# Side chains at the interface of a nanobody and a rhodanese domain

Target, a rhodanese domain protein from Kangiellaceae: MSTFEWQESDQVQLISPEQLKQWASQQDAPLVIDVRNEDEHKTDKQQLKFVIDESLKNIPITEFGSHINQLDPDQPIVLVCQVGQKSFNAASLLIQADFSCVYSLHGGMEALKRSEE

Starting nanobody (VHH): EVQLLESGGGLVQPGGSLRLSCAASGFTFSKSIMSWVRQAPGKGPEWVSGISGSGSFIYYARSVKGRFTISRDNSKNTLYLQMNSLRAEDTAVYYCARIDLGSDYPITPLGSPYRGQGTLVTVSS

Predicted complex (target, then binder):
């Protein structure tokens, strides 16, 4: 039986598509935040169906800073963008804001798509 | 063109206070995440504090939390840092910076092309 063993860190952690799918299926699943624009999120929402609606948010990167106060700094969060760079930047900001468990999807939605082939 | 001008630094005794200002122009200040970064002599740069465009979210480095207060006045395009209970380890050049989360490169304290020349704070005992 495989489980993803997440941990707290004062640095951004990377997570693979396979690890994210495993973690999202667990009772301690993370909040997953897609920082792409609304159109990109809607176009690819089938790719994120493994995340239940209550654990999935779309907060475009241009609006991300104004939404941070709505996030629980103690809950585990995984950030996703198209290729992993913008989600890493957003994750870095959360770490600077003393969030305890922040991951960025390595390779972004492009890596996730490749994992489904 | 983006311009950021820091002011308010100086020499202060331990336990003292200073208020830094950063005058901004050349971009939509009210929509920008702004931060203070400092670099002590011979040390790497570090984030000090940041604030969202509306001011609704504020963060501080652990080392300054409770002593420093960041604020902004969007009507004057000005960012502030109120520094209280200053310590010798707060001695540094303080920079105002615009954070661009959409950057193609990792966000680093002095990696932004949009920062001022800095203002020196010296806490001397």
């Amino acid at each position: 039986m495989s489980t993803f063993e997440w941990q707290e860190s004062d640095q951004v952690q990377l997570i693979s598509p396979e690890q994210l799918k495993q973690w999202a299926s667990q009772q301690d699943a993370p909040l997953v935040i897609d920082v792409r624009n609304e159109d990109e999120h809607k176009t690819d929402k089938q790719q994120l169906k493994f995340v239940i609606d209550e654990s999935l948010k779309n907060i475009p990167i241009t609006e991300f800073g104004s939404h941070i106060n709505q996030l629980d700094p103690d809950q585990p969060i995984v950030l996703v963008c198209q290729v992993g760079q913008k989600s890493f930047n957003a994750a870095s900001l959360l770490i600077q804001a003393d969030f305890s468990c922040v991951y960025s999807l390595h390779g972004g939605m492009e890596a996730l798509k490749r994992s489904e082939e | 063109e983006v311009q950021l001008l820091e002011s308010g630094g100086g020499l202060v005794q331990p336990g003292g206070s200073l208020r830094l200002s950063c005058a901004a122009s050349g971009f939509t200040f009210s929509k920008s995440i702004m931060s203070w970064v400092r670099q002590a002599p011979g040390k790497g740069p570090e984030w000090v504090s940041g604030i969202s465009g509306s001011g609704s979210f504020i963060y501080y480095a652990r080392s300054v939390k409770g002593r420093f207060t960041i604020s902004r006045d969007n009507s004057k395009n000005t960012l502030y840092l109120q520094m209280n209970s200053l310590r010798a380890e707060d001695t540094a050049v303080y920079y105002c910076a615009r954070i661009d989360l959409g950057s193609d490169y990792p966000i680093t304290p002095l990696g932004s092309p949009y920062r001022g020349q800095g203002t020196l704070v010296t806490v001397s005992s």

The site is mostly helical. One stretch of the target runs from Ile61 to Asn69 and another from Gln85 to Ala97, followed by Asp98 in a loop. Hydrophobic residues such as Phe64, Ile68 and Leu93 lie among polar ones such as Asn89 and Gln96. The binder meets this surface mainly through its CDR2 and CDR3 loops, with help from the framework.

Residues are numbered sequentially along each chain, without an antibody numbering scheme. All structures and outcomes here are computed predictions, and none has been measured.

## 1. Tyrosine 59 to asparagine

Does tyrosine 59 to asparagine improve predicted recognition of the target?

Result: No, predicted recognition is far worse. In the starting binder, Tyr59 of CDR2 rests against target Leu93, Gln96 and Ala97 and hydrogen bonds to Gln96. The mutant has no reliable placement on the target. Asparagine can still form hydrogen bonds, but is probably too small and polar to replace the ring. The starting design remains the current lead.

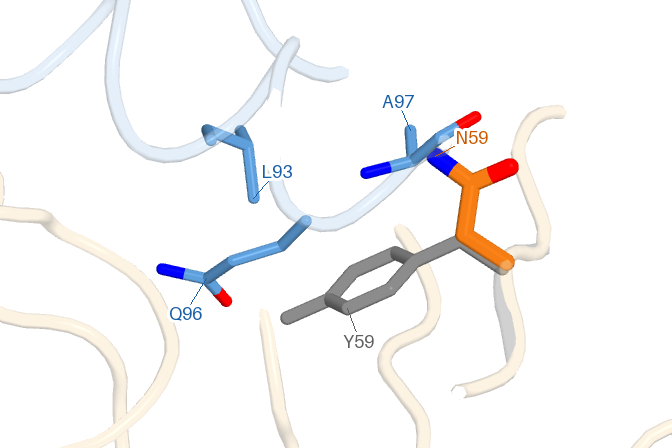
Tyrosine 59 to asparagine, overlaid on the earlier pose, with the old side chain gray, the new one orange, and target Leu93, Gln96 and Ala97 blue. Each close-up shows one of several predicted models, with close polar atoms joined by dashes; the text counts only contacts that most of the models share.

## 2. Serine 56 to histidine

If the binder carried serine 56 to histidine, would its predicted binding get stronger?

Result: No, it is expected to weaken. Ser56 in CDR2 makes a backbone hydrogen bond with target Asn69, whereas the histidine mutant's position is uncertain. A small side chain may make that close approach easier.

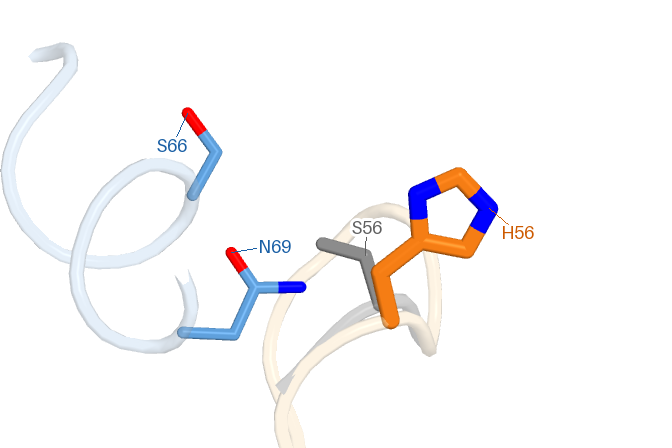
Serine 56 to histidine, beside target Ser66 and Asn69.

## 3. Proline 106 to leucine

Does proline 106 to leucine make the modelled binder stickier?

Result: No, it is predicted to be less sticky. Pro106 in CDR3 only grazes target Gln85 and Asn89, yet the mutant has no dependable bound arrangement. Such light contacts explain little. Proline restricts the backbone, so it may help hold the loop in shape.

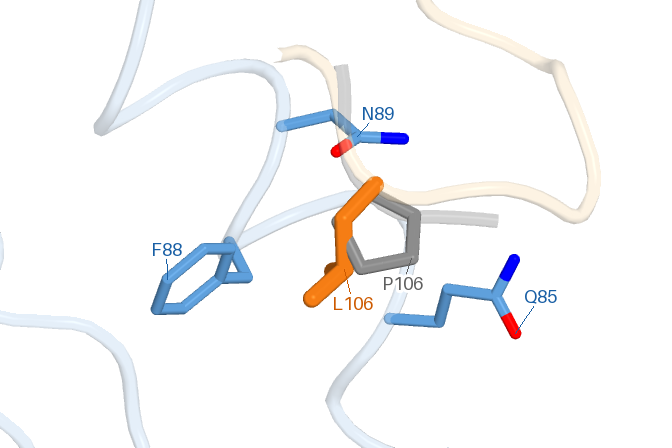
Proline 106 to leucine, with target Gln85, Phe88 and Asn89.

## 4. Phenylalanine 57 to glutamate

Is phenylalanine 57 to glutamate enhancing, neutral or detrimental for predicted affinity?

Result: Strongly detrimental, by prediction. Phe57 in CDR2 lies against target Ile68, Asn69 and Ala97, spanning both stretches of the site. The mutant cannot be placed with confidence, plausibly because it removes the ring and brings a charge to a largely nonpolar patch.

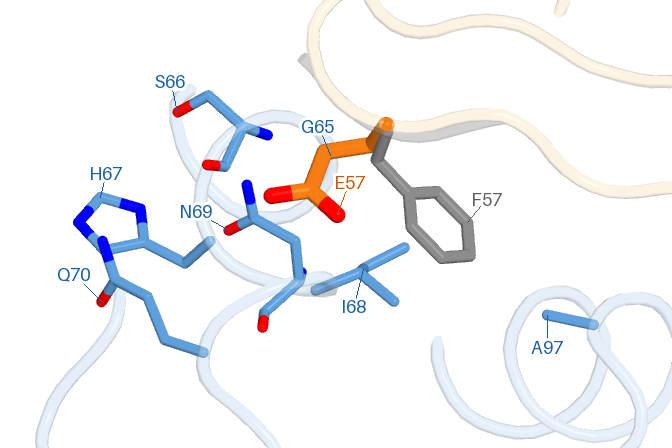
Phenylalanine 57 to glutamate, overlaid on the earlier pose, with target residues including Ile68, Asn69 and Ala97.

## 5. Aspartate 104 to asparagine

Does aspartate 104 to asparagine confer better computed recognition?

Result: No, computed recognition worsens sharply. Asp104 in CDR3 just brushes target Gln85, so direct contacts do not explain why the mutant lacks a clear binding mode. Asparagine keeps the size but drops the charge, suggesting that the carboxylate matters, perhaps for loop shape or longer-range attraction.

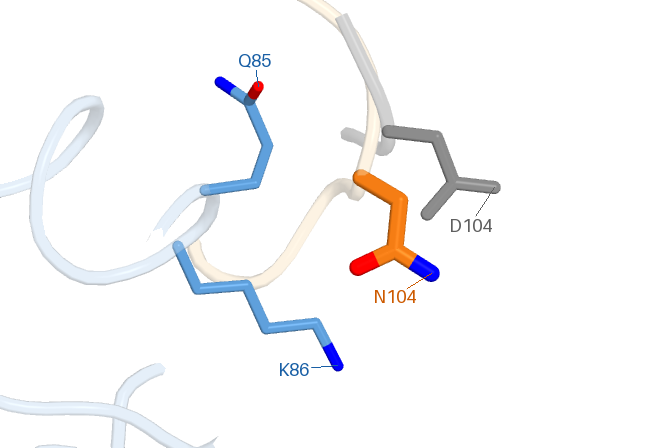
Aspartate 104 to asparagine, overlaid on the earlier pose, near target Gln85 and Lys86.

## 6. Tyrosine 59 to tryptophan

Would tyrosine 59 to tryptophan strengthen the modelled binding?

Result: Yes, binding is predicted to get stronger. Binder Trp59 covers the same target residues as the tyrosine, Leu93, Gln96 and Ala97, although the hydrogen bond to Gln96 is absent in this model. The broader ring probably covers the patch better, implying that packing matters more here than that bond. This mutant becomes the current lead.

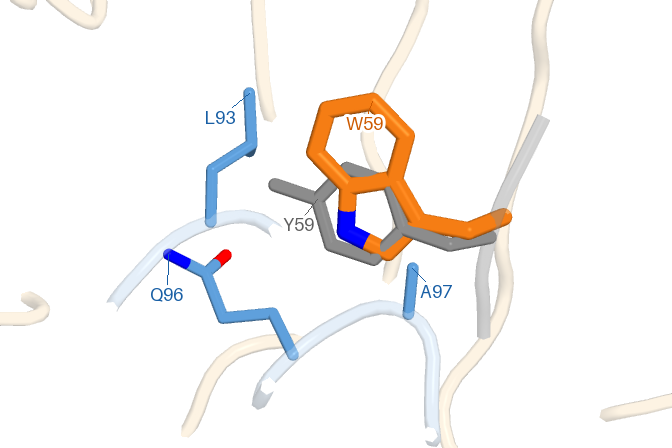
Tyrosine 59 to tryptophan, with target Leu93, Gln96 and Ala97.

## 7. Isoleucine 33 to glutamine

Is isoleucine 33 to glutamine expected to make the current lead stickier?

Result: No, the prediction is far less sticky. Ile33 in CDR1 sits against target Gly65, and with glutamine no convincing complex emerges. Glycine leaves the helix backbone exposed, and a compact hydrophobic group likely fits there better than a flexible amide.

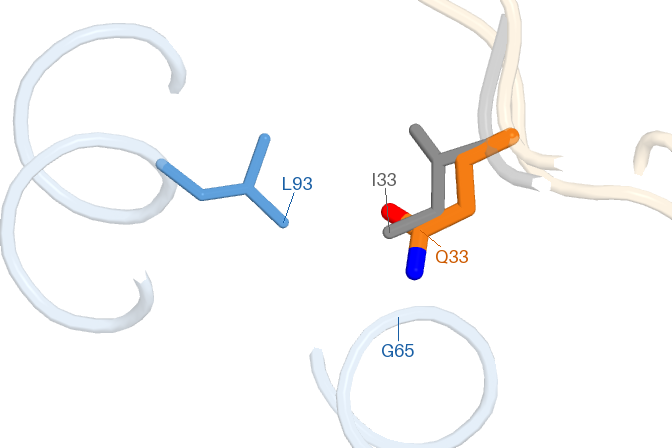
Isoleucine 33 to glutamine, with target Gly65 and Leu93.

## 8. Leucine 101 to tryptophan

How does leucine 101 to tryptophan affect computed affinity: is it enhancing, neutral or detrimental?

Result: The computed effect is severely detrimental. Leu101 in CDR3 nestles among target Ile61, Phe64, Asn89 and Leu93, with a backbone hydrogen bond to Asn89. The mutant's placement is unresolved. Tryptophan is also hydrophobic, so its bulk and shape are the likely problem.

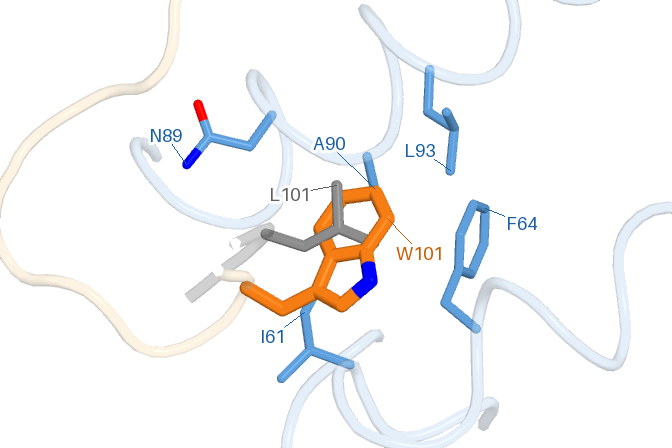
Leucine 101 to tryptophan, overlaid on the earlier pose, among target Ile61, Phe64, Asn89, Ala90 and Leu93.

## 9. Phenylalanine 57 to methionine

Does phenylalanine 57 to methionine improve modelled recognition?

Result: No, modelled recognition worsens. Binder Met57 keeps the contacts with target Ile68 and Asn69 and adds Gly65 and Ser66, but loses Ala97. Nearby, binder Trp59 gains contact with target Ile68, while binder Ser56 loses its backbone hydrogen bond to target Asn69. The rigid ring may seat CDR2 better than a flexible chain does, and Phe57 stays.

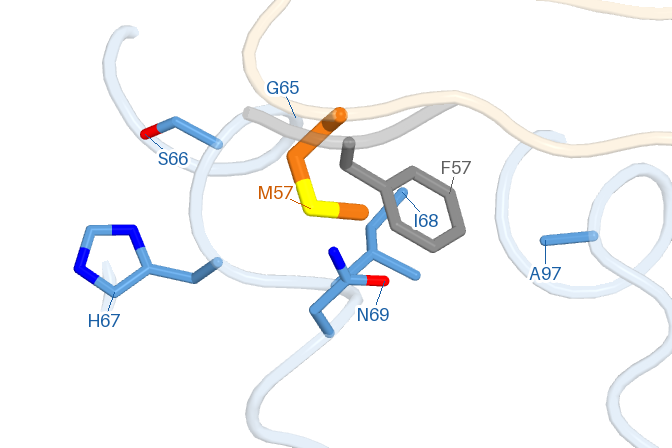
Phenylalanine 57 to methionine, with target Gly65 through Asn69 and Ala97.

## 10. Isoleucine 107 to leucine

If the binder carried isoleucine 107 to leucine, would computed binding strengthen?

Result: No, it is expected to stay about the same. In the current lead, Ile107 of CDR3 leans on target Asn89, while leucine meets Ser92 instead. These similar side chains appear to trade one contact for a comparable one. The current lead keeps isoleucine.

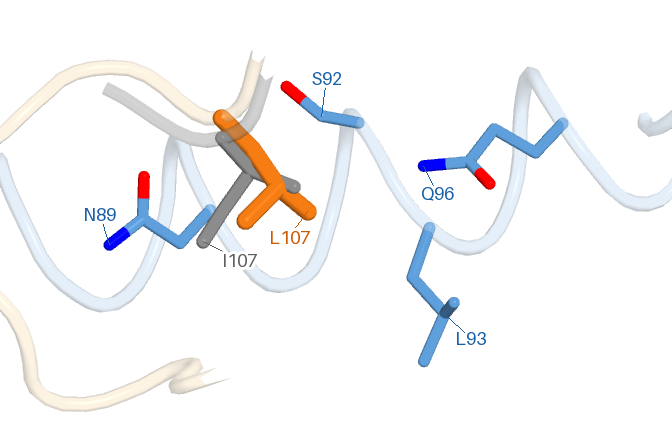
Isoleucine 107 to leucine, with target Asn89, Ser92, Leu93 and Gln96.

## 11. Tryptophan 59 to glutamine

Does tryptophan 59 to glutamine make the binder stickier in the prediction?

Result: No, it is modelled as much less sticky. The binder gives up the ring covering target Leu93, Gln96 and Ala97, and no trustworthy pose remains. As with asparagine, a polar amide seems a poor substitute for an aromatic surface.

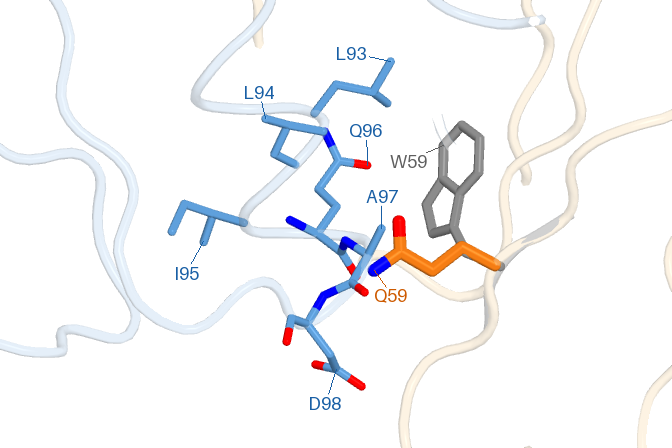
Tryptophan 59 to glutamine, overlaid on the earlier pose, with target Leu93 through Asp98.

## 12. Serine 56 to tyrosine

Is the predicted effect of serine 56 to tyrosine on affinity enhancing, neutral or detrimental?

Result: The predicted effect is detrimental. Binder Tyr56 lies against target Asn69, but the backbone hydrogen bond seen with serine is gone. Together with the histidine mutant, this suggests that a bulky ring hinders the loop's approach.

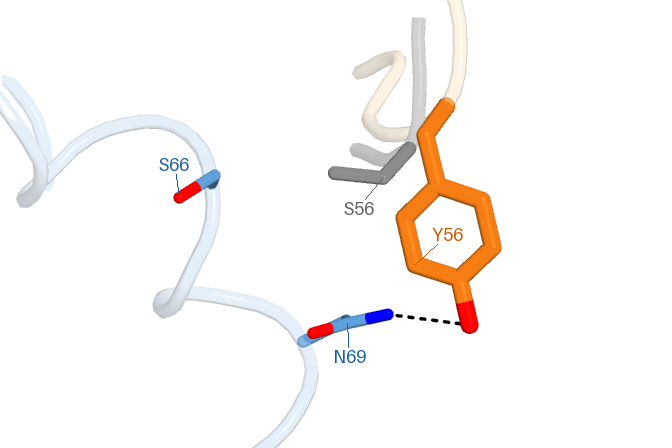
Serine 56 to tyrosine, beside target Ser66 and Asn69.

## 13. Aspartate 100 to histidine

Does aspartate 100 to histidine confer improved predicted recognition?

Result: No, predicted recognition declines. Either residue at this CDR3 position has only marginal contact with target Asn89, and binder Ile107 even gains a contact with target Ser92. The contacts do not account for the decline, though aspartate may support the loop's conformation.

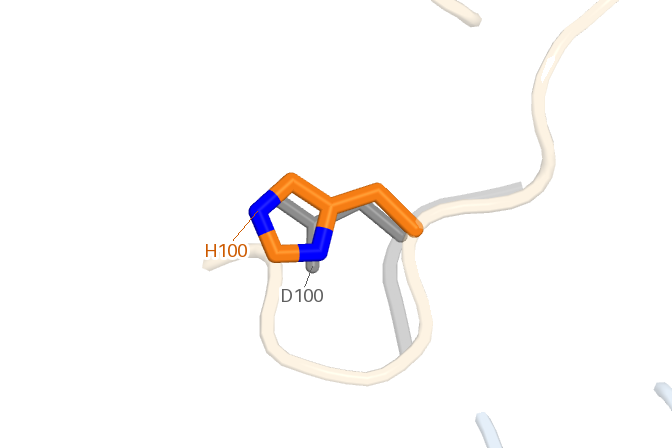
Aspartate 100 to histidine, with no target residue close enough to be drawn.

## 14. Glycine 102 to aspartate

With glycine 102 to aspartate, would predicted binding get stronger?

Result: Yes, it is predicted to strengthen. Gly102 in CDR3 hardly reaches target Ile61 and Lys86. Aspartate presses against both and forms a salt bridge with Lys86, while binder Ile107 adds contact with target Ser92. Pairing opposite charges probably supplies much of the gain. This mutant, carrying Trp59 and Asp102, becomes the current lead.

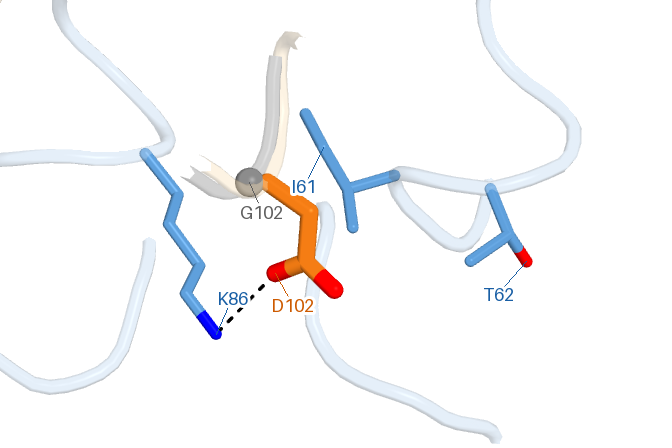
Glycine 102 to aspartate, with target Ile61, Thr62 and Lys86.

## 15. Serine 54 to aspartate

Does serine 54 to aspartate make the modelled binder stickier?

Result: Yes, it is predicted to be stickier. Ser54 in CDR2 has no consistent contact with the target, and aspartate only skims target Ser66. So slight a contact leaves the gain unexplained, although effects on loop shape or electrostatics are possible. Asp54 is carried forward.

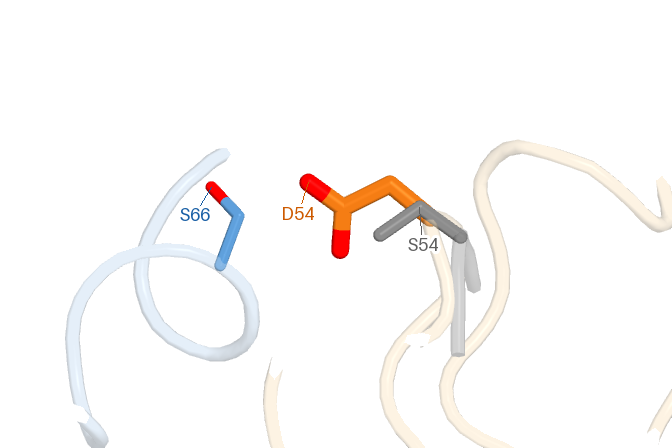
Serine 54 to aspartate, near target Ser66.

## The best design and what this target wants

The best design of the series combines tyrosine 59 to tryptophan, glycine 102 to aspartate and serine 54 to aspartate. It ranks far above the start in predicted binding, and its interface is modelled with confidence.

Final sequence: EVQLLESGGGLVQPGGSLRLSCAASGFTFSKSIMSWVRQAPGKGPEWVSGISGDGSFIWYARSVKGRFTISRDNSKNTLYLQMNSLRAEDTAVYYCARIDLDSDYPITPLGSPYRGQGTLVTVSS

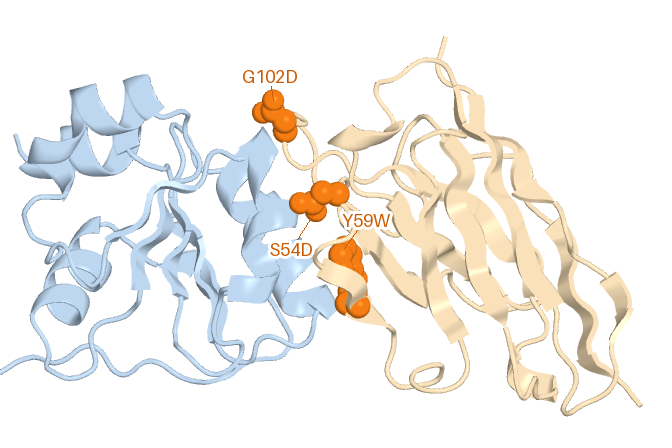
The whole final complex, with the target pale blue, the binder pale orange and the side chains that differ from the start as orange spheres.

The predictions favor a hydrophobic core of well-fitted side chains. Binder position 59 does best with a broad aromatic ring over target Leu93, Gln96 and Ala97, and in the final model Trp59 also hydrogen bonds to Gln96. Binder Phe57 suits the patch at target Ile68 and Ala97, binder Ile33 suits the surface at target Gly65, and binder Leu101 fits between target Ile61, Phe64 and Leu93.

Around that core, the favored design pairs binder Asp102 with target Lys86 and framework Arg62 with target Asp98. Backbone hydrogen bonds link the binder's small Ser56 to target Asn69, and its Ser103 and Tyr105 to target Asn89. The predictions also prefer aspartate at binder positions 54, 100 and 104 and proline at 106, despite little direct contact, while 107 accepts isoleucine or leucine.

On the binder, the predictions argue against polar amides at 33 and 59, glutamate or methionine at 57, bulky rings at 56 and 101, and treating a CDR3 residue as dispensable just because it makes little contact with the target.